Nanobody substitutions against a DUF86 domain-containing protein from Neisseriaceae

DUF86 target sequence: MKIDRRQDYLSHIRKAAQNAIDFNQGLLLSDFLADERTQQATVMSLLIVGEAAAKLVNDYPEFTEANAHIPWHSMRGMRNRIAHGYFDIDWTVVWQTVQTALPDLLDKLVDVRGLK

Starting nanobody, numbered sequentially along the chain: QVQLVESGGGLVQPGGSLRLSCAASGSISSDYIRGWYRQAPGKQRELVAHIATRGSTLYADSVKGRFTISRDNAKNTVYLQMNSLKPEDTAVYYCNEFDTSAVFSLGPDGSDYNSWGQGTQVTVSS

Computed backbone of the complex, before any changes:
């Protein structure tokens, strides 16, 4: 019997997204741009989000197709971008993603369907 | 691509109010975050407030309780009501749209998912 990993991968996405938000709580862009430790912790959290999304796309395509309100393919692209294009990452966009797109992603994840 | 046009900036005394508008036109994303950033001379742009397609809002701590973001979907317009204005609110205010279907790619060409207006000056001065 195949173990269903969908809940596990979703839990990793939620936790990593929340971690990135928490690491950046109260930071202005200028604080983030000057804080290499927070930058690296943030990018590691985004890598986890992208990796879990990639697993869901690859292993559970019917689930991701049924939940198209979540940008699974863009999130998988994020994993690839971090792994293969790290030195070209725009840190302003990373900060903007954490401040705006990640809270929106967590909101969308409340509405996932097809788990049971 | 989306085009964003700001209006409503100006000179106002401390304690006063202004209402900024950001009209969007062009190609419509079904899933976006629109909002306001501001930039004072010699500083980086800072997030002020945003509103997502699903209606959730977020405010910078420095403006909570004083600023309100809202929208009129029929006009594709987002508003920023700014009350109890302080000299430290003086900045150029920029409208921004983040395409949430694309932004997580973190692609090197931000024009694919990150659109900016030209800005409107807000000056709070006695």
């Amino acid at each position: 019997m195949k173990i269903d990993r969908r809940q596990d991968y979703l839990s990793h996405i939620r936790k990593a997204a929340q971690n990135a938000i928490d690491f950046n709580q109260g930071l202005l862009l200028s604080d983030f741009l000057a804080d290499e430790r927070t930058q690296q912790a943030t990018v590691m959290s985004l890598l986890i989000v992208g990796e879990a999304a990639a697993k869901l796309v690859n292993d559970y395509p019917e689930f991701t197709e049924a939940n198209a309100h979540i940008p699974w393919h863009s999130m998988r692209g994020m994993r690839n971008r971090i792994a293969h294009g790290y030195f070209d990452i725009d840190w302003t966009v990373v900060w903007q993603t954490v401040q705006t797109a990640l809270p929106d992603l967590l909101d969308k994840l409340v509405d996932v369907r097809g788990l049971k | 691509q989306v085009q964003l046009v700001e209006s409503g900036g100006g000179l106002v005394q401390p304690g006063g109010s202004l209402r900024l508008s950001c009209a969007a036109s062009g190609s419509i994303s079904s899933d976006y975050i629109r909002g306001w950033y501001r930039q004072a001379p010699g500083k980086q742009r800072e997030l002020v407030a945003h509103i997502a397609t699903r209606g959730s809002t977020l405010y910078a701590d420095s403006v909570k309780g004083r600023f309100t973001i809202s929208r009129d979907n029929a006009k594709n317009t987002v508003y920023l009501q700014m009350n109890s204005l302080k000299p430290e609110d003086t900045a150029v205010y920029y409208c921004n749209e983040f395409d949430t279907s694309a932004v997580f790619s973190l692609g090197p060409d931000g024009s694919d998912y990150n659109s900016w207006g030209q800005g409107t000056q807000v000056t709070v001065s006695s």

All structures and binding outcomes here were computed, and none was measured in an experiment.

The first step was F104H/N114I, in the nanobody's CDR3. F104 had packed against target P71, S74, M75, M78, T97, A101, L102 and L105, and N114 had hydrogen-bonded to target Q96. The pair underperformed the starting design badly in silico and could not be placed reliably. A polar histidine probably suited the largely hydrophobic pocket poorly, although isoleucine also removed a hydrogen-bonding group.

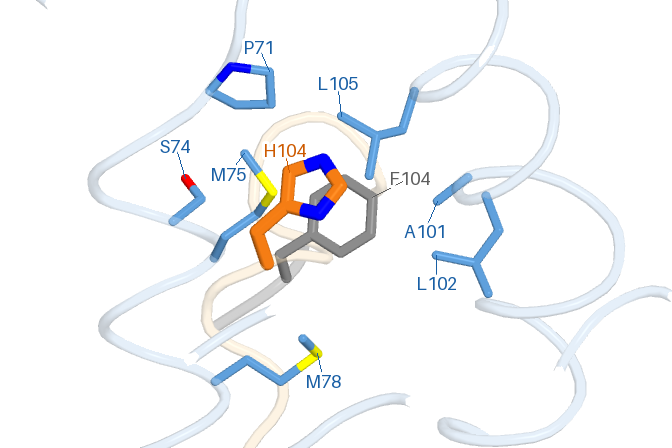
F104H near target P71, M75 and M78, with the old side chain gray, the new one orange and target residues blue. Only one of the repeated predictions is pictured each time, with dashes for its possible hydrogen bonds; the text follows the consensus of the predictions, so the two can differ.

Next came F98L/A102L, also in CDR3. F98 had rested on target Q96 and T97, and the backbone of A102 had hydrogen-bonded to target S74. The calculation favored this variant, which became the parent, the design receiving further substitutions. L98 packed only on Q96, L102 kept the backbone bond, and framework Q44 left target L29. The contacts did not explain the gain.

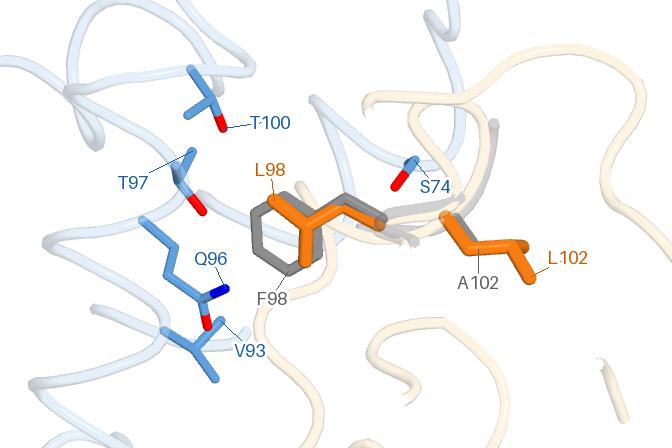
F98L/A102L with target S74, Q96 and T97.

L58F/L98P changed a CDR2 leucine that grazed target Q99 and the CDR3 leucine lying on target Q96. It was strongly disfavored, with no dependable binding arrangement. Proline may have distorted the base of CDR3, or the phenyl ring may have been too bulky.

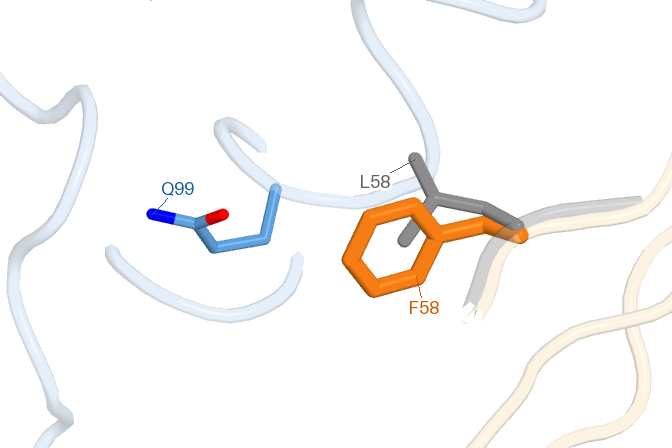
L58F beside target Q99, overlaid on the parent's pose.

In S101Q/Y113L, both in CDR3, the serine had brushed target P71 and S74, and the tyrosine had packed on target V93. This step fell far below the parent in silico. Q101 reached P71 and made a backbone hydrogen bond to S74, but L113 found no lasting partner. Nanobody N96 and L98 lost target Q96, and S105 lost its bond to the S74 backbone, suggesting that the loop had settled less well.

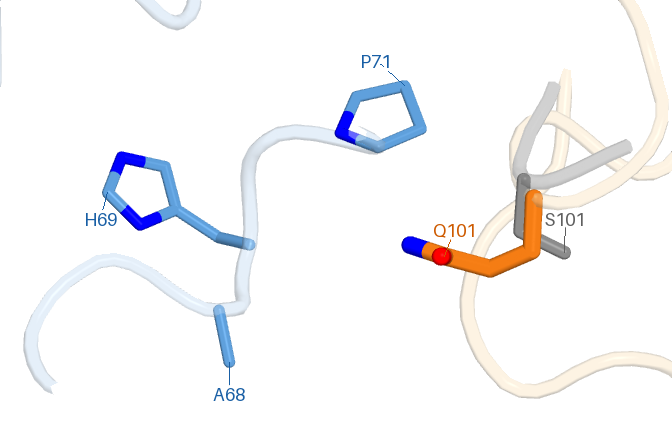
S101Q with target A68, H69 and P71.

P108A/N114Y replaced a CDR3 proline lying against target R81 and the asparagine bonded to target Q96. The calculation disfavored it heavily. A108 still touched R81, and Y114 both packed on Q96 and hydrogen-bonded to it. However, nanobody N96 and L98 lost Q96, and L102 lost its bond to target S74. These losses perhaps outweighed a new backbone bond from L106 to target D90.

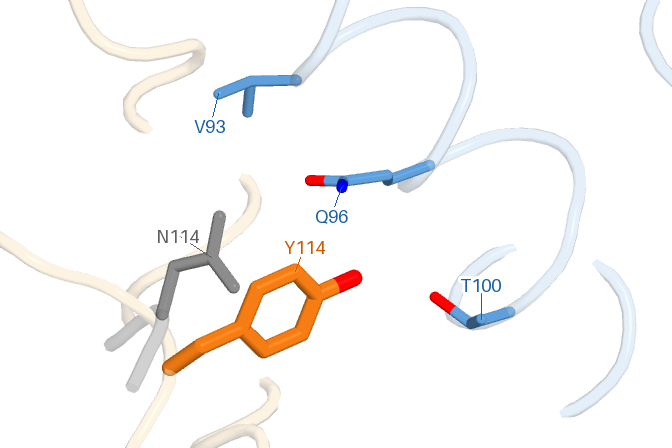
N114Y near target V93, Q96 and T100.

The following step, L102S/N114M, altered CDR3 residues that had hydrogen-bonded to target S74, through the backbone, and to target Q96, respectively. It underperformed by a wide margin in silico. S102 hardly reached S74, M114 packed on Q96 without a hydrogen bond, and nanobody S105 lost its backbone bonds to S74. Weaker anchoring of the loop was a plausible cause.

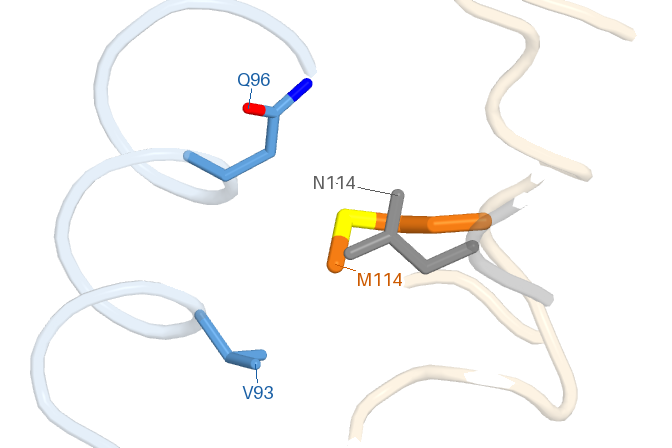
N114M beside target V93 and Q96.

L106Y/P108Q lay in the middle of CDR3. L106 had packed on target M78, R81 and V94, with a backbone bond to R81, and P108 had also leaned on R81. The variant was sharply disfavored and its position was uncertain. A larger, hydroxyl-bearing ring may have fitted the leucine's hydrophobic site badly, though the glutamine could have contributed.

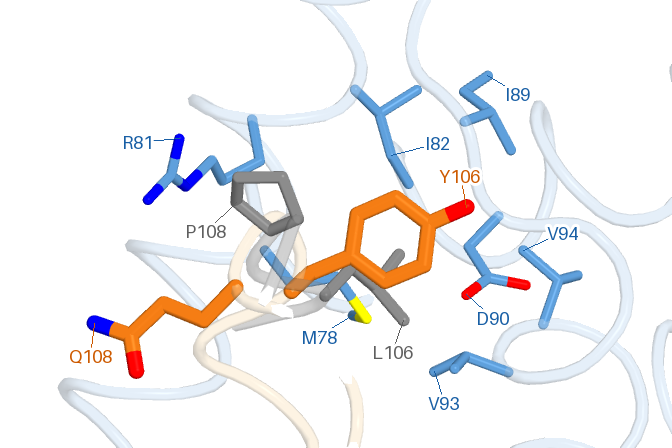
L106Y/P108Q with target M78, R81, I82 and V94.

R54Y/V103R spanned CDR2 and CDR3. R54 had formed salt bridges with target D107 and D111 and packed on K108, while V103 had only skimmed target S74, V93, T97 and A101. In silico the pair fared far worse than the parent, yielding no trustworthy complex. Tyrosine could not supply the charge pairing, and arginine probably crowded the uncharged surface near the valine.

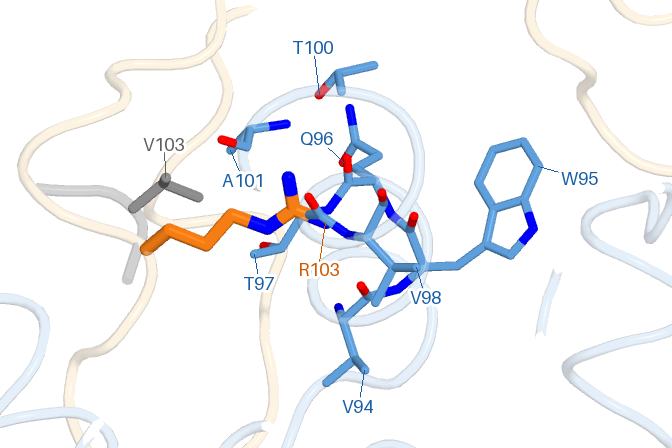
V103R near target Q96, T97 and A101, overlaid on the parent's pose.

D31W/P108W put tryptophans in CDR1 and CDR3. D31 had made a salt bridge to target K108 while sitting near the like-charged target D104, and P108 had touched target R81. The calculation went strongly against this step and settled on no clear pose. Either the missing salt bridge or the added bulk could have been responsible.

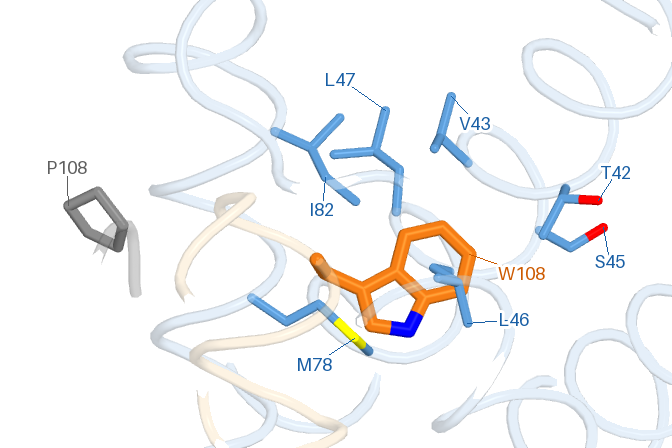
P108W with target V43, L46, M78 and I82, overlaid on the parent's pose.

G107N/P108L changed neighbors in CDR3, where the glycine had just reached target R81 and the proline had packed on it. This pair outperformed the parent in silico and was carried forward. N107 hydrogen-bonded to the backbone of target D88 and packed on D90, and L108 lay on target V93. The nanobody shifted, so that its L47 and H50 met target Q96 and H50 bonded to target T100. It gave up the bond from N96 to Q96, the salt bridge from R54 to target D111 and the packing of I33 on target D104. Replacing glycine and proline likely reshaped the loop, letting an amide meet a polar edge and a leucine cover a hydrophobic spot, but neither substitution was tested alone.

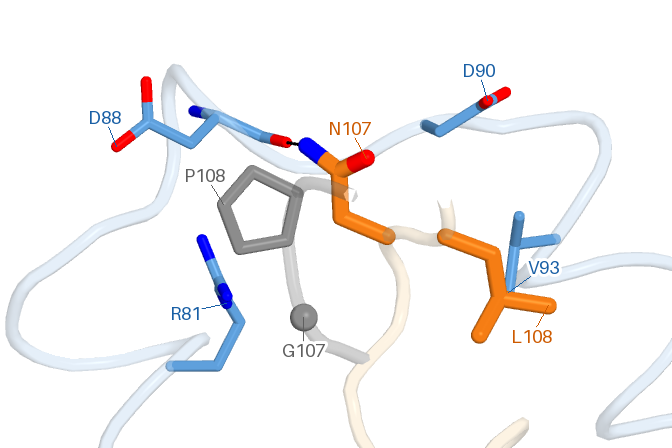
G107N/P108L with target R81, D88, D90 and V93.

S105G/N107F acted on the same CDR3 stretch. The backbone of S105 had bonded to target R81, and N107 had engaged target D88 and D90. The result was heavily disfavored, and no convincing pose emerged. Phenylalanine had no amide to offer the D88 backbone, and glycine may have loosened the loop.

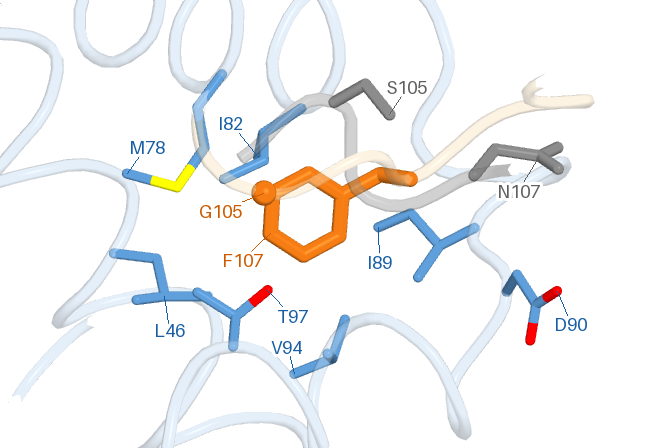
N107F/S105G with target M78, I82, I89 and D90.

I33L/V103I made conservative changes in CDR1 and CDR3. I33 had packed on target T100, and V103 had packed on target T97 and bonded to it through its backbone. The variant underperformed markedly in silico. L33 and I103 kept those contacts, and I103 added target Q96 and A101, but nanobody H50 lost its hold on target Q96 and T100. Small changes of shape may have pushed the surfaces apart there.

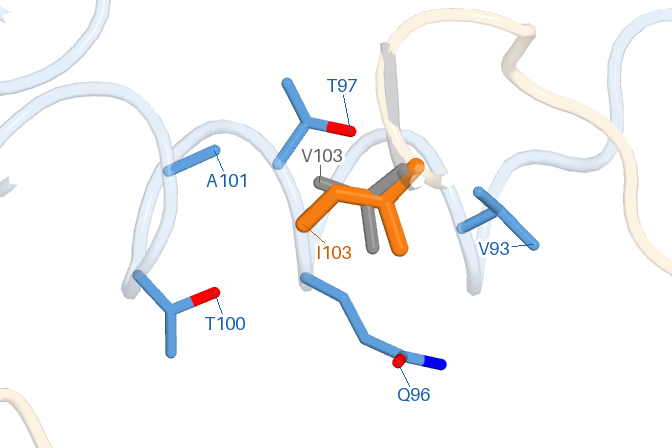
V103I near target Q96, T97, T100 and A101.

D31E/T100I lengthened the CDR1 acid paired with target K108 and replaced a CDR3 threonine that lightly touched target D104. The calculation rated it about level with the parent, which was retained. E31 kept both the salt bridge and the like-charge approach to D104. I100 packed on target A101 and D104, while nanobody S101 left target P71, so gain and loss may have canceled.

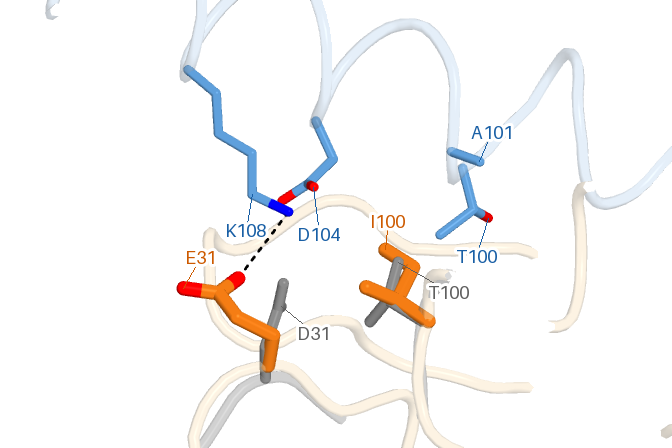
D31E/T100I with target A101, D104 and K108.

S56I/T100I combined the same CDR3 substitution with a change to a CDR2 serine that had rested on target T100. It was favored by the calculation and became the parent. I56 spread across target T100, P103 and D104, and I100 packed on D104, while nanobody R54 stopped packing on D104 and moved away from the like-charged target K108. Broader nonpolar coverage of this helix probably helped. The previous step pointed toward S56I as the cause, but did not isolate it.

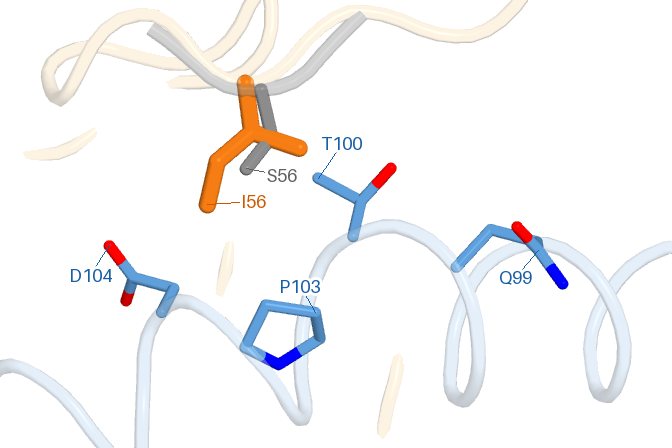
S56I with target Q99, T100, P103 and D104.

I100V/F104S shortened CDR3 side chains. I100 had lain on target D104, and F104 had filled the pocket lined by target P71, S74, M75, M78, T97 and A101. In silico it dropped far behind the parent and had no reliable placement. Emptying the pocket was the likelier cause, consistent with the histidine variant.

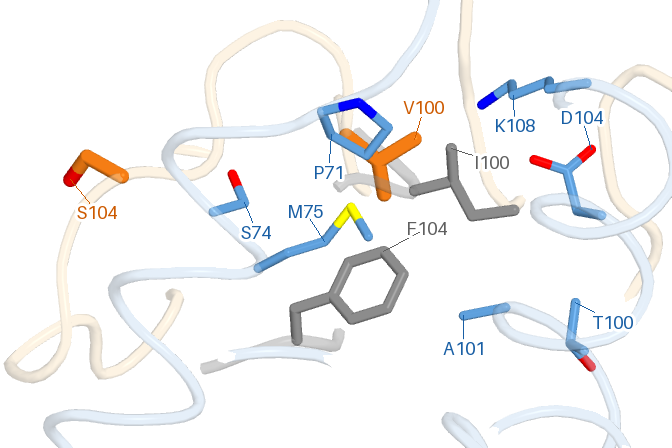
F104S/I100V with target P71, M75, A101 and D104, overlaid on the parent's pose.

V103G/L108K changed the CDR3 valine packed on target Q96, T97 and A101 and the leucine on target V93. It was strongly disfavored, leaving the arrangement of the complex in doubt. Glycine removed a packing side chain and lysine put charge by a hydrophobic spot, and either could have hurt.

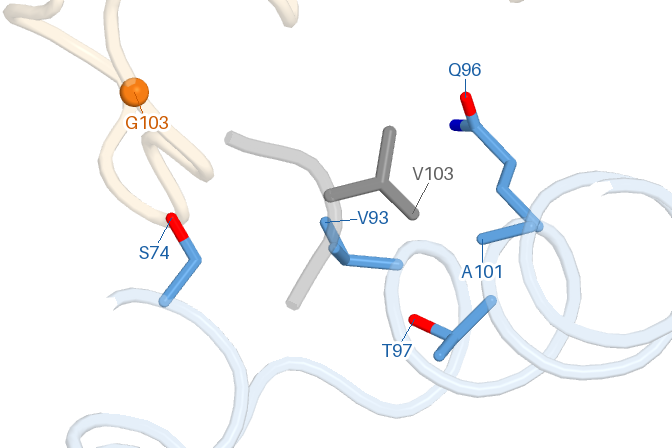
V103G near target Q96, T97 and A101, overlaid on the parent's pose.

The best design overall carried S56I/F98L/T100I/A102L/G107N/P108L. It far outperformed the start in silico, and its interface was predicted with confidence.

Final nanobody: QVQLVESGGGLVQPGGSLRLSCAASGSISSDYIRGWYRQAPGKQRELVAHIATRGITLYADSVKGRFTISRDNAKNTVYLQMNSLKPEDTAVYYCNELDISLVFSLNLDGSDYNSWGQGTQVTVSS

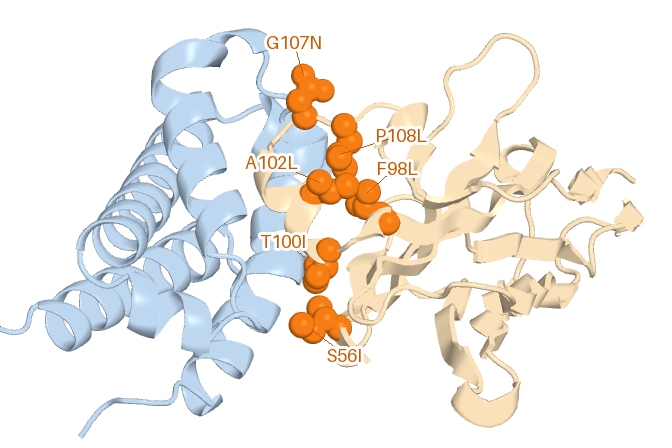
The whole final complex, with the target pale blue, the nanobody pale orange and side chains that differ from the start as orange spheres.

Since substitutions came in pairs, preferences at single positions remained inferences. The predictions favored a hydrophobic CDR3 core against the target's helices: phenylalanine at nanobody position 104 in the pocket around target M75 and M78, leucine at 106 against target M78, I82 and V94, and a compact valine at 103 on target T97. Beside it, they favored asparagine at 107 bonding to the target D88 backbone, together with leucine at 108 on target V93.

On the helix bearing target T100, the predictions favored isoleucines at nanobody positions 56 and 100, a hydrogen bond from H50, an acid at 31 facing target K108, and arginine at 54 facing target D104 and D107. Framework D61 and K64 also met the target around L28 to S30, but were never varied.

The calculation disfavored pairs that put polar side chains at nanobody positions 104 or 106, enlarged or removed the valine at 103, dropped the charge at 31 or 54, or replaced N114. Extra local contacts were not enough when hydrogen bonds and packing were lost elsewhere.